# Designing a nanobody against a DUF190 protein

The target is a DUF190 domain-containing protein from Granulicella.

Target sequence: MLIPGKAVKVSIYLTDGASHHGESVCSSILNFLFQSSVSGATALKGFAGFGSDHHLHTSTSIFLADRLPVKIEFIETREKADELMPKLIELARTGMIEMQETTVVKAAG

Starting nanobody, numbered sequentially along the chain: QVQLVESGGGLVQAGGSLRLSCTASGRTSSILLLAWFRQAPGKERDRVSAIITVGFGTWYHDSVKGRFTISRDNAKNTVYLQMNSLKPEDTAVYYCAAVTNDGDEYEEPDYYWGQGTQVTVSS

Computed backbone of the complex, before any changes:
Amino acid sequence: MLIPGKAVKVSIYLTDGASHHGESVCSSILNFLFQSSVSGATALKGFAGFGSDHHLHTSTSIFLADRLPVKIEFIETREKADELMPKLIELARTGMIEMQETTVVKAAG
Amino acid sequence: QVQLVESGGGLVQAGGSLRLSCTASGRTSSILLLAWFRQAPGKERDRVSAIITVGFGTWYHDSVKGRFTISRDNAKNTVYLQMNSLKPEDTAVYYCAAVTNDGDEYEEPDYYWGQGTQVTVSS
Repeated sequence: MLIPGKAVKVSIYLTDGASHHGESVCSSILNFLFQSSVSGATALKGFAGFGSDHHLHTSTSIFLADRLPVKIEFIETREKADELMPKLIELARTGMIEMQETTVVKAAG
Repeated sequence: QVQLVESGGGLVQAGGSLRLSCTASGRTSSILLLAWFRQAPGKERDRVSAIITVGFGTWYHDSVKGRFTISRDNAKNTVYLQMNSLKPEDTAVYYCAAVTNDGDEYEEPDYYWGQGTQVTVSS
């Protein structure tokens, strides 16, 4: 249960359209976080960017438009983030996951 | 490509302990996570425990929390499952599995699997 004080922000970087056995990776991660009762999560879709394929993806390129960058982020206790991390890695094997220390000033309520 | 070899299975009386080992070879630097699964007769393969290879992160199925402990020795590319207070319902073939980052950004890869090791717990 998230309360004001020390916490971590987890950021997961993906490509829009990433899938596993035909299922969206982004949707799978959001569903997992929801079912895990995290206090909240946000998915953000980038207008342009590049990743490990070293190609610049933009929303104006018709052949690369479905590979725009996506970021999923949430804030939790370090202990809960550590418990969720194995499944997050399982879901986002080719994406990047980072964790940053932060301070919750006001918990969502 | 990663190869996984399990060992340490066997027959044990209820209440006893076993320690399973899984050694990885090949492109081990690509491994993000090592996990144990088990499959009892007539049942689907089920997740038991997992550990990430960088940083801290472990997961346990509720049925094994407090009894099983996963750990790793990165120098040996080996993951362990210490199984204490074993029960007949823990009887299964135990599989080591690895998650790697060697897929493409569009389609996430499947697991690499070991051959399995039999654990039998007699009452």

Every structure and outcome here is a computer prediction, not a laboratory measurement.

1. The binder's CDR3 changes from proline 109 to glycine. The proline rests against target Arg93 and hydrogen-bonds to it through the backbone. The variant is predicted to perform on par with its parent, the starting design, which stays in place. Glycine keeps the backbone bond, so the ring's packing seems dispensable here.

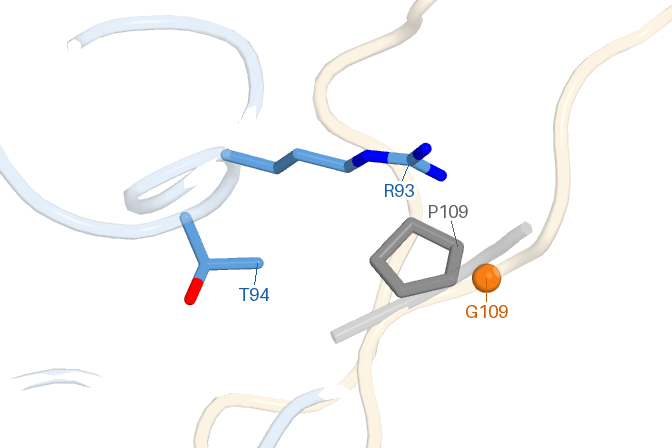
Proline 109 to glycine near target Arg93 and Thr94, with the old side chain gray, the new one orange and target residues blue. Dashes in these pictures mark polar contacts in a single prediction; the description keeps to bonds found in a majority of the models.

2. In CDR1, leucine 33 to arginine replaces a side chain lying against target Pro86. This is predicted to hinder binding, and the parent is kept. No reliable binding arrangement emerges, but a long, charged side chain is probably a poor match for proline's nonpolar ring.

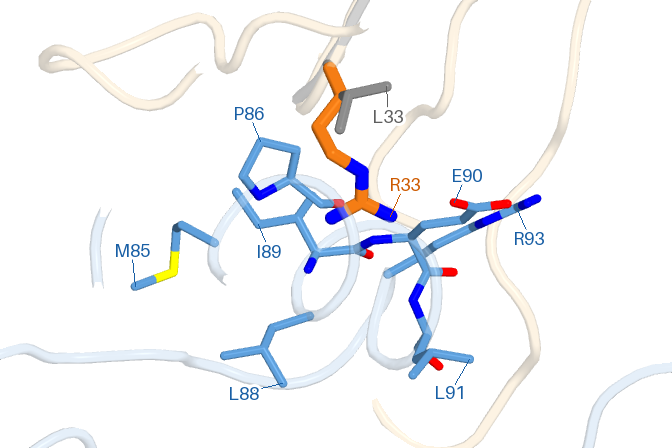
Leucine 33 to arginine, overlaid on the parent's pose, near target Pro86, Ile89 and Glu90.

3. CDR3 takes three replacements: glutamate 105 to lysine, aspartate 110 to threonine and tyrosine 111 to leucine. The old residues hydrogen-bond to target Ser52, to His21 and Arg93, and to Glu90, respectively. The modelled binder becomes less sticky and is set aside. Its placement is uncertain, and although lost hydrogen bonds could be responsible, no single replacement can be blamed.

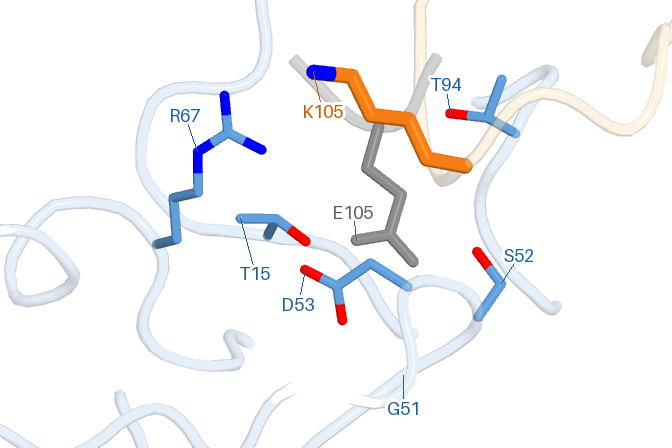
Glutamate 105 to lysine, overlaid on the parent's pose, near target Ser52 and Asp53.

4. In CDR2, threonine 58 to phenylalanine enlarges a residue that only grazes target Asp82, Glu83 and Pro86. The binder is expected to end up binding worse, so the parent stays. The variant finds no convincing fit, perhaps because this spot lacks room for an aromatic ring.

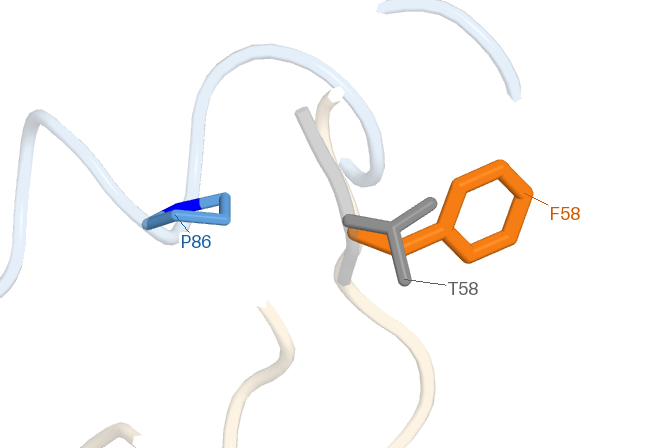
Threonine 58 to phenylalanine beside target Pro86.

5. Phenylalanine 56 to alanine in CDR2 comes with glutamate 108 to aspartate in CDR3. The phenylalanine brushes target Arg78 and Asp82, while the glutamate has a web of contacts with Ser19, His20, Ala92, Arg93 and Thr94. The pair favors binding in the prediction and gives a new parent. Ala56 still skims target Asp82, Asp108 sits against His20 and His21, and the binder's Glu105 moves from near Asp53 to Thr94. Easing that acid-to-acid repulsion may help, but the two replacements cannot be separated.

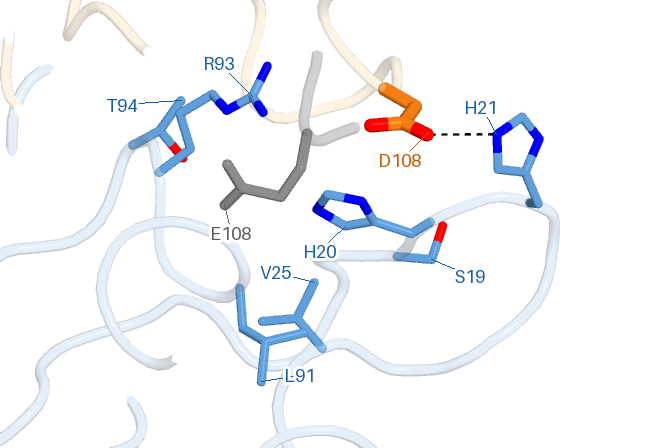
Glutamate 108 to aspartate near target His20, His21, Arg93 and Thr94.

6. This variant combines leucine 32 to isoleucine, leucine 33 to tyrosine and glycine 57 to arginine. Leu32 touches target Ile89, Leu33 touches Pro86 and Glu90, and Gly57 lies at the fringe of Asp82 and Pro86. Predicted affinity drops sharply, and the variant is discarded. No dependable pose appears. The added bulk at 33 or 57 may crowd the target's helix.

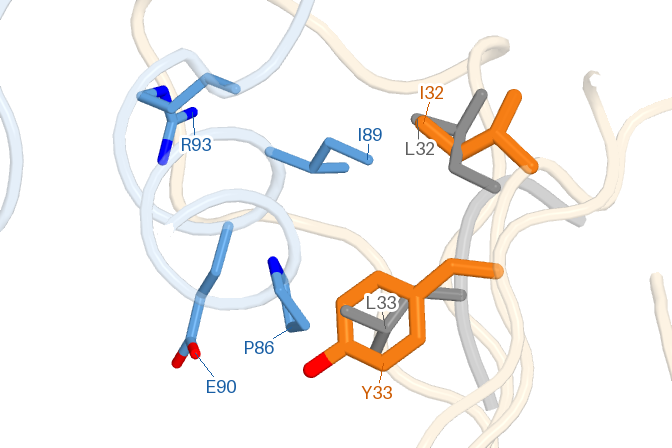
Leucine 33 to tyrosine and leucine 32 to isoleucine near target Pro86, Ile89, Glu90 and Arg93.

7. Tryptophan 59 to tyrosine alters a CDR2 ring that lies on target Pro86. The variant is predicted to perform worse than the parent, which remains. Tyrosine still reaches Pro86, but the binder's Glu105 loses its packing on target Thr94. Aromatic faces pair well with proline, and tryptophan's larger face probably covers it better.

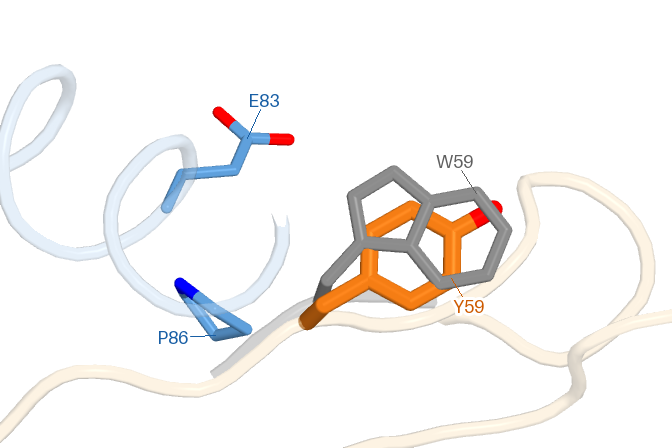
Tryptophan 59 to tyrosine beside target Glu83 and Pro86.

8. Also in CDR2, isoleucine 52 to alanine trims a side chain that contacts target Met85, Pro86 and Ile89. This is predicted to help binding, and the variant becomes the parent. Alanine makes only glancing contact with Ile89, so the contacts alone don't explain the gain. The branched isoleucine may have been too bulky to let its neighbors settle.

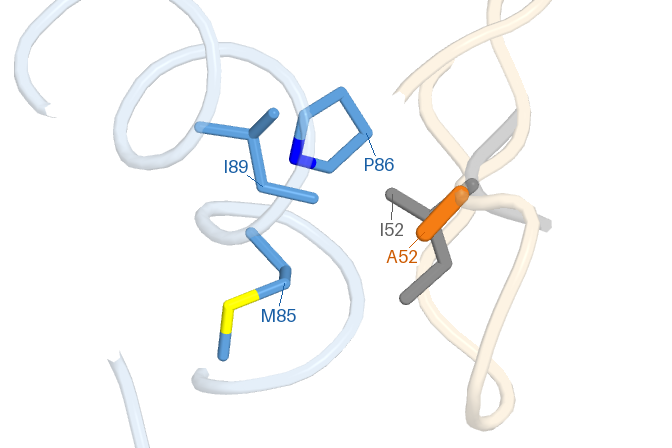
Isoleucine 52 to alanine near target Met85, Pro86 and Ile89.

9. Alanine 50 to leucine in CDR2 is paired with glutamate 105 to leucine. The alanine touches target Pro86, and the glutamate hydrogen-bonds to Thr94. The pair renders the modelled binder less sticky and is not kept. Leu50 reaches target Pro86 and Lys87, while Leu105 lies against Asp53. Trading a hydrogen bond for a nonpolar group beside a charge may be costly, though neither replacement is isolated.

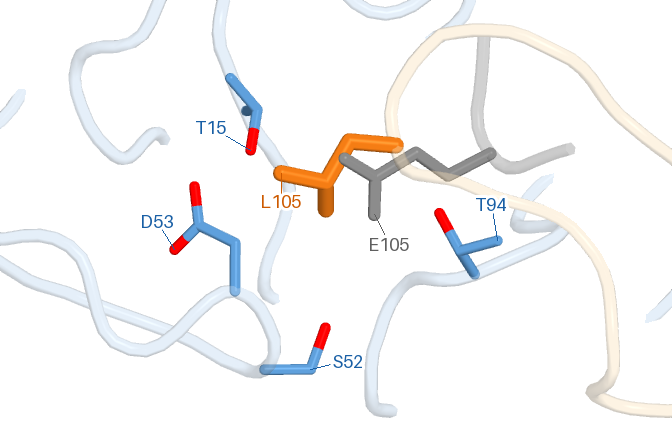
Glutamate 105 to leucine, with the parent overlaid on the new pose, near target Ser52, Asp53 and Thr94.

10. Glutamate 105 to tryptophan changes that same partner of target Thr94 on its own. The binder is expected to bind worse, and the parent stands. Tryptophan finds no lasting contact, and the binder's Leu32 leaves target Arg93. The big ring apparently has no suitable home on this polar patch.

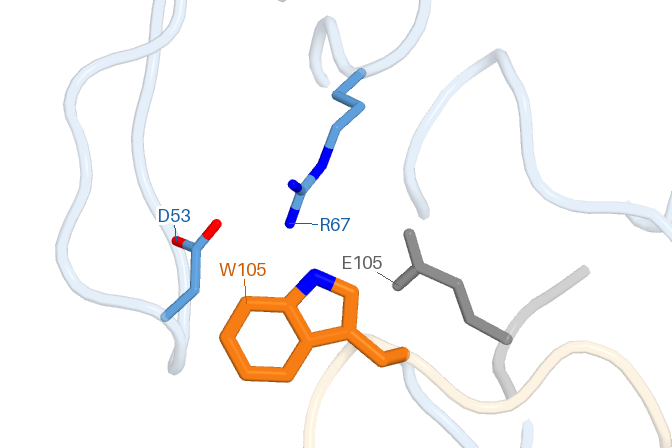
Glutamate 105 to tryptophan, with the parent overlaid on the new pose, near target Asp53 and Arg67.

11. Glycine 57 to leucine, tryptophan 59 to tyrosine and glutamate 105 to aspartate come together. Gly57 skims target Asp82, Met85 and Pro86, Trp59 covers Pro86, and Glu105 bonds to Thr94. In the prediction the set strongly disfavors binding, so it is dropped. The pose is unresolved. Tyr59 was already unfavorable alone, and a side chain at 57 may add crowding.

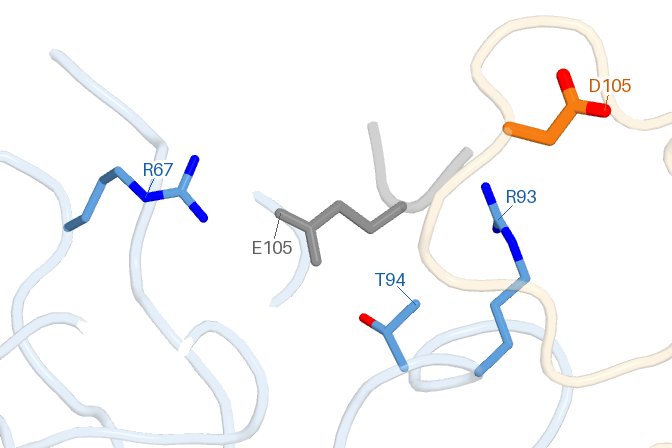
Glutamate 105 to aspartate, overlaid on the parent's pose, near target Arg67, Arg93 and Thr94.

12. Valine 99 to leucine joins glutamate 105 to leucine in CDR3. The valine has no persistent target contact, while the glutamate holds target Thr94. Predicted affinity roughly matches that of the parent, which is retained. Leu99 reaches target Ile89 and Glu90, and Leu105 rests on Ser52 and Asp53. New packing at 99 may offset a loss at 105, or both effects may be small.

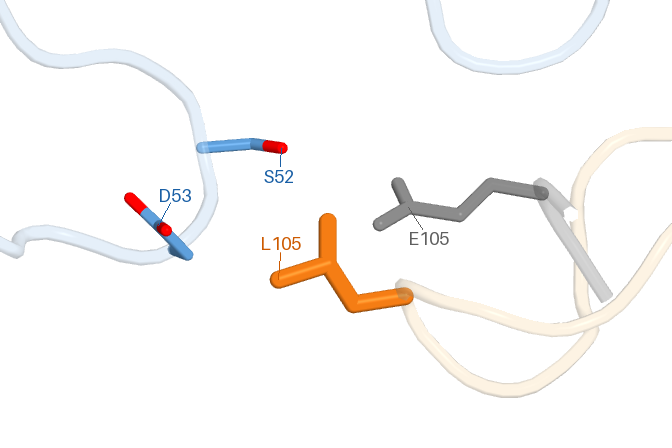
Glutamate 105 to leucine, with the parent overlaid on the new pose, beside target Ser52 and Asp53.

13. This variant carries alanine 50 to leucine, valine 99 to leucine and aspartate 110 to glutamate. Of the old residues, only Ala50 steadily touches the target, at Pro86. It is predicted to outperform the parent and takes its place. Leu50 sits on target Pro86 and Leu99 on Glu90, while Glu110 has no regular partner. The binder's Leu33 gains target Ile89, Trp59 gains Lys87, and Asp108 forms a salt bridge with Arg93, although Glu105 stops packing on Thr94. A snugger fit along the helix is plausible, with credit going to the trio as a whole.

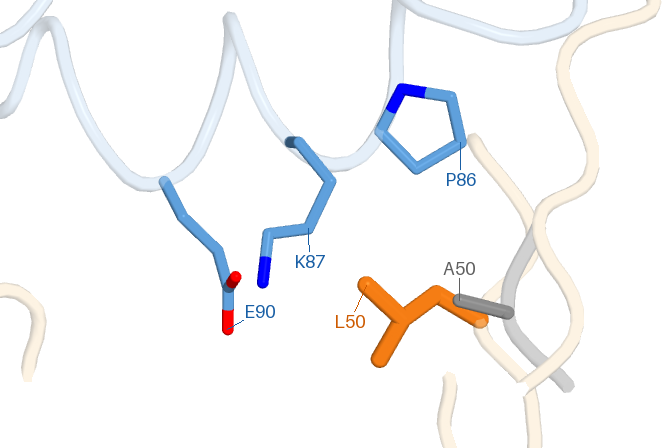
Alanine 50 to leucine near target Pro86, Lys87 and Glu90.

14. Leucine 50 to isoleucine reshapes the side chain resting on target Pro86 without changing its size. This is predicted to hinder binding, so leucine stays. Isoleucine still touches Pro86, but the salt bridge from the binder's Asp108 to target Arg93 disappears. Branching closer to the backbone may shift how the binder sits.

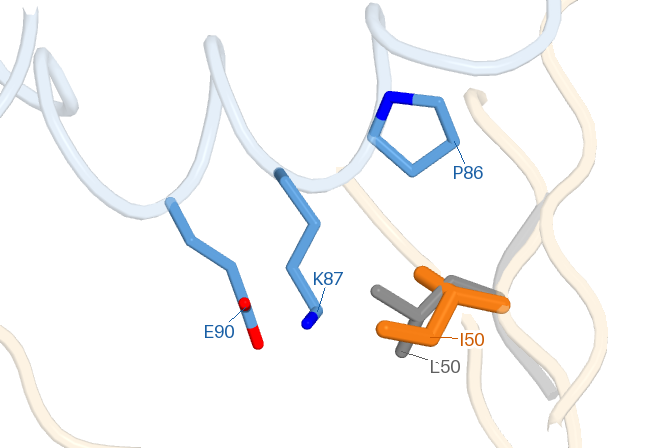
Leucine 50 to isoleucine near target Pro86, Lys87 and Glu90.

15. Leucine 33 to valine, leucine 50 to phenylalanine and tryptophan 59 to glutamine change three residues that all contact target Pro86. The modelled binder becomes far less sticky and is not carried forward. Val33 touches only target Ile89, Phe50 spreads across Pro86, Lys87 and Glu90, and Gln59 makes only faint contacts. The salt bridge to target Arg93 also goes. One larger ring probably cannot make up for two shrunken neighbors.

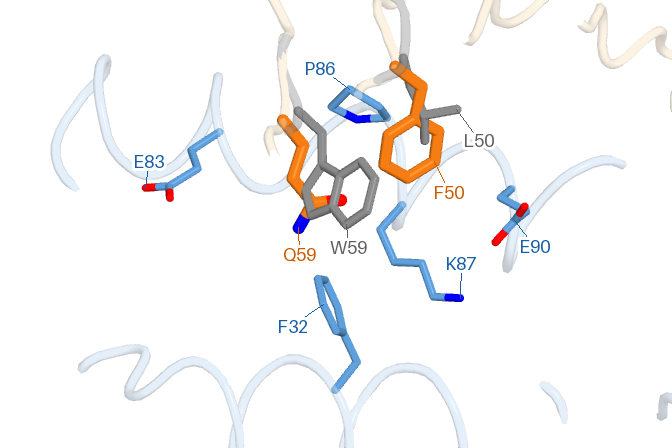
Tryptophan 59 to glutamine and leucine 50 to phenylalanine near target Glu83, Pro86, Lys87 and Glu90.

16. Glycine 57 to histidine accompanies glutamate 107 to aspartate. The glycine grazes target Asp82 and Pro86, and the glutamate has no stable contact. The binder is expected to bind much worse, leaving the parent unchanged. His57 hydrogen-bonds to target Asp82 and presses on Met85 and Pro86, and Asp107's backbone bonds to Arg93, but Asp108 loses its salt bridge. The new contacts may come at the price of a strained CDR2 loop, since glycine allows backbone shapes that other residues resist.

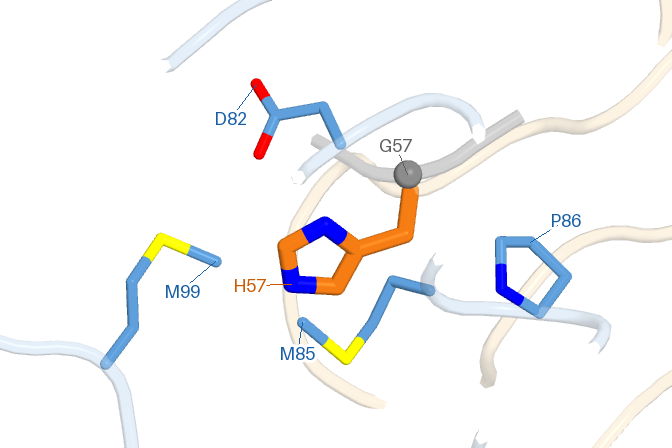
Glycine 57 to histidine near target Asp82, Met85 and Pro86.

17. Leucine 50 to tyrosine is combined with proline 109 to glutamine. The old residues lie against target Pro86 and Arg93, respectively. The pair strongly disfavors predicted binding and is rejected. Both contacts survive, and Gln109 adds a hydrogen bond to target Glu90's backbone, but the binder's Leu33 loses Glu90 and Trp59 loses Lys87. The tyrosine may push its neighbors away, though the glutamine could contribute too.

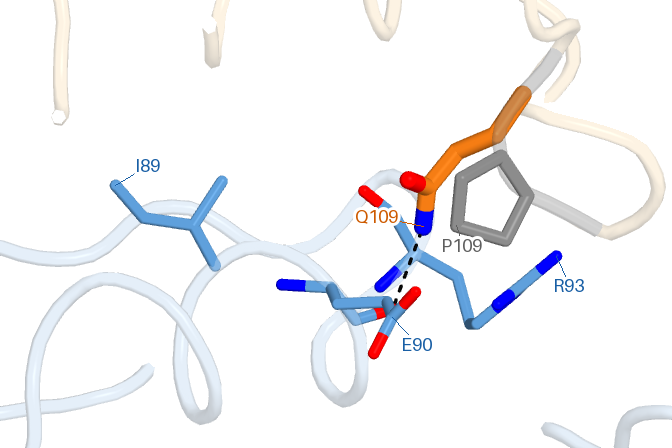
Proline 109 to glutamine near target Ile89, Glu90 and Arg93.

18. Leucine 33 to phenylalanine comes with glycine 103 to phenylalanine in CDR3. The leucine spans target Pro86, Ile89 and Glu90, while the glycine makes no consistent contact. Predicted affinity falls far below that of the parent, which is kept. No credible pose is found. A ring may overfill position 33, or losing glycine may distort CDR3.

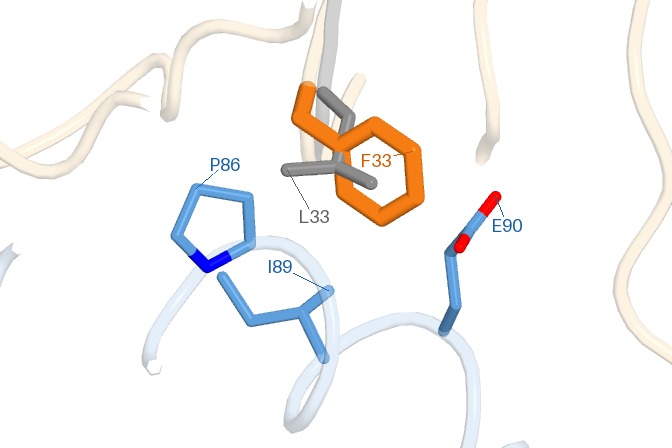
Leucine 33 to phenylalanine, overlaid on the parent's pose, near target Pro86, Ile89 and Glu90.

The best design overall is variant 13, which carries Leu50, Ala52, Ala56, Leu99, Asp108 and Glu110. It is predicted to bind far better than the starting nanobody, with moderate confidence in the modelled interface.

Final sequence: QVQLVESGGGLVQAGGSLRLSCTASGRTSSILLLAWFRQAPGKERDRVSLIATVGAGTWYHDSVKGRFTISRDNAKNTVYLQMNSLKPEDTAVYYCAALTNDGDEYEDPEYYWGQGTQVTVSS

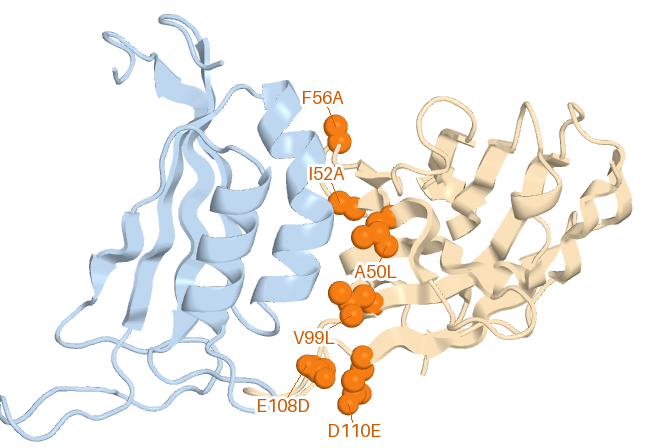
The final complex, with the target pale blue, the binder pale orange and side chains that differ from the start as orange spheres.

The predictions favor a close, mostly nonpolar fit along the target helix bearing Pro86, Lys87, Ile89 and Glu90. The binder's Leu33, Leu50 and Trp59 surround Pro86, with Leu32 on Ile89 and Leu99 on Glu90. Shape matters, since isoleucine at 50 and tyrosine at 59 each fare worse alone. Polar groups complete the site: the binder's Arg47 and Tyr111 engage target Glu90, and Asp108 pairs with Arg93 and His20. Pro109 also rests on target Arg93, although glycine served about as well in the starting design.

The predictions also favor small residues in parts of the binder's CDR2, notably alanine at 52 and probably glycine at 57. They argue against arginine at 33, phenylalanine at 58 and tryptophan at 105. Aromatic rings at 33 or 50 and side chains at 57 look risky too, though these appear only in combinations. Extra contacts alone are a poor guide, especially when they disturb the packing around target Pro86 or the salt bridge to Arg93.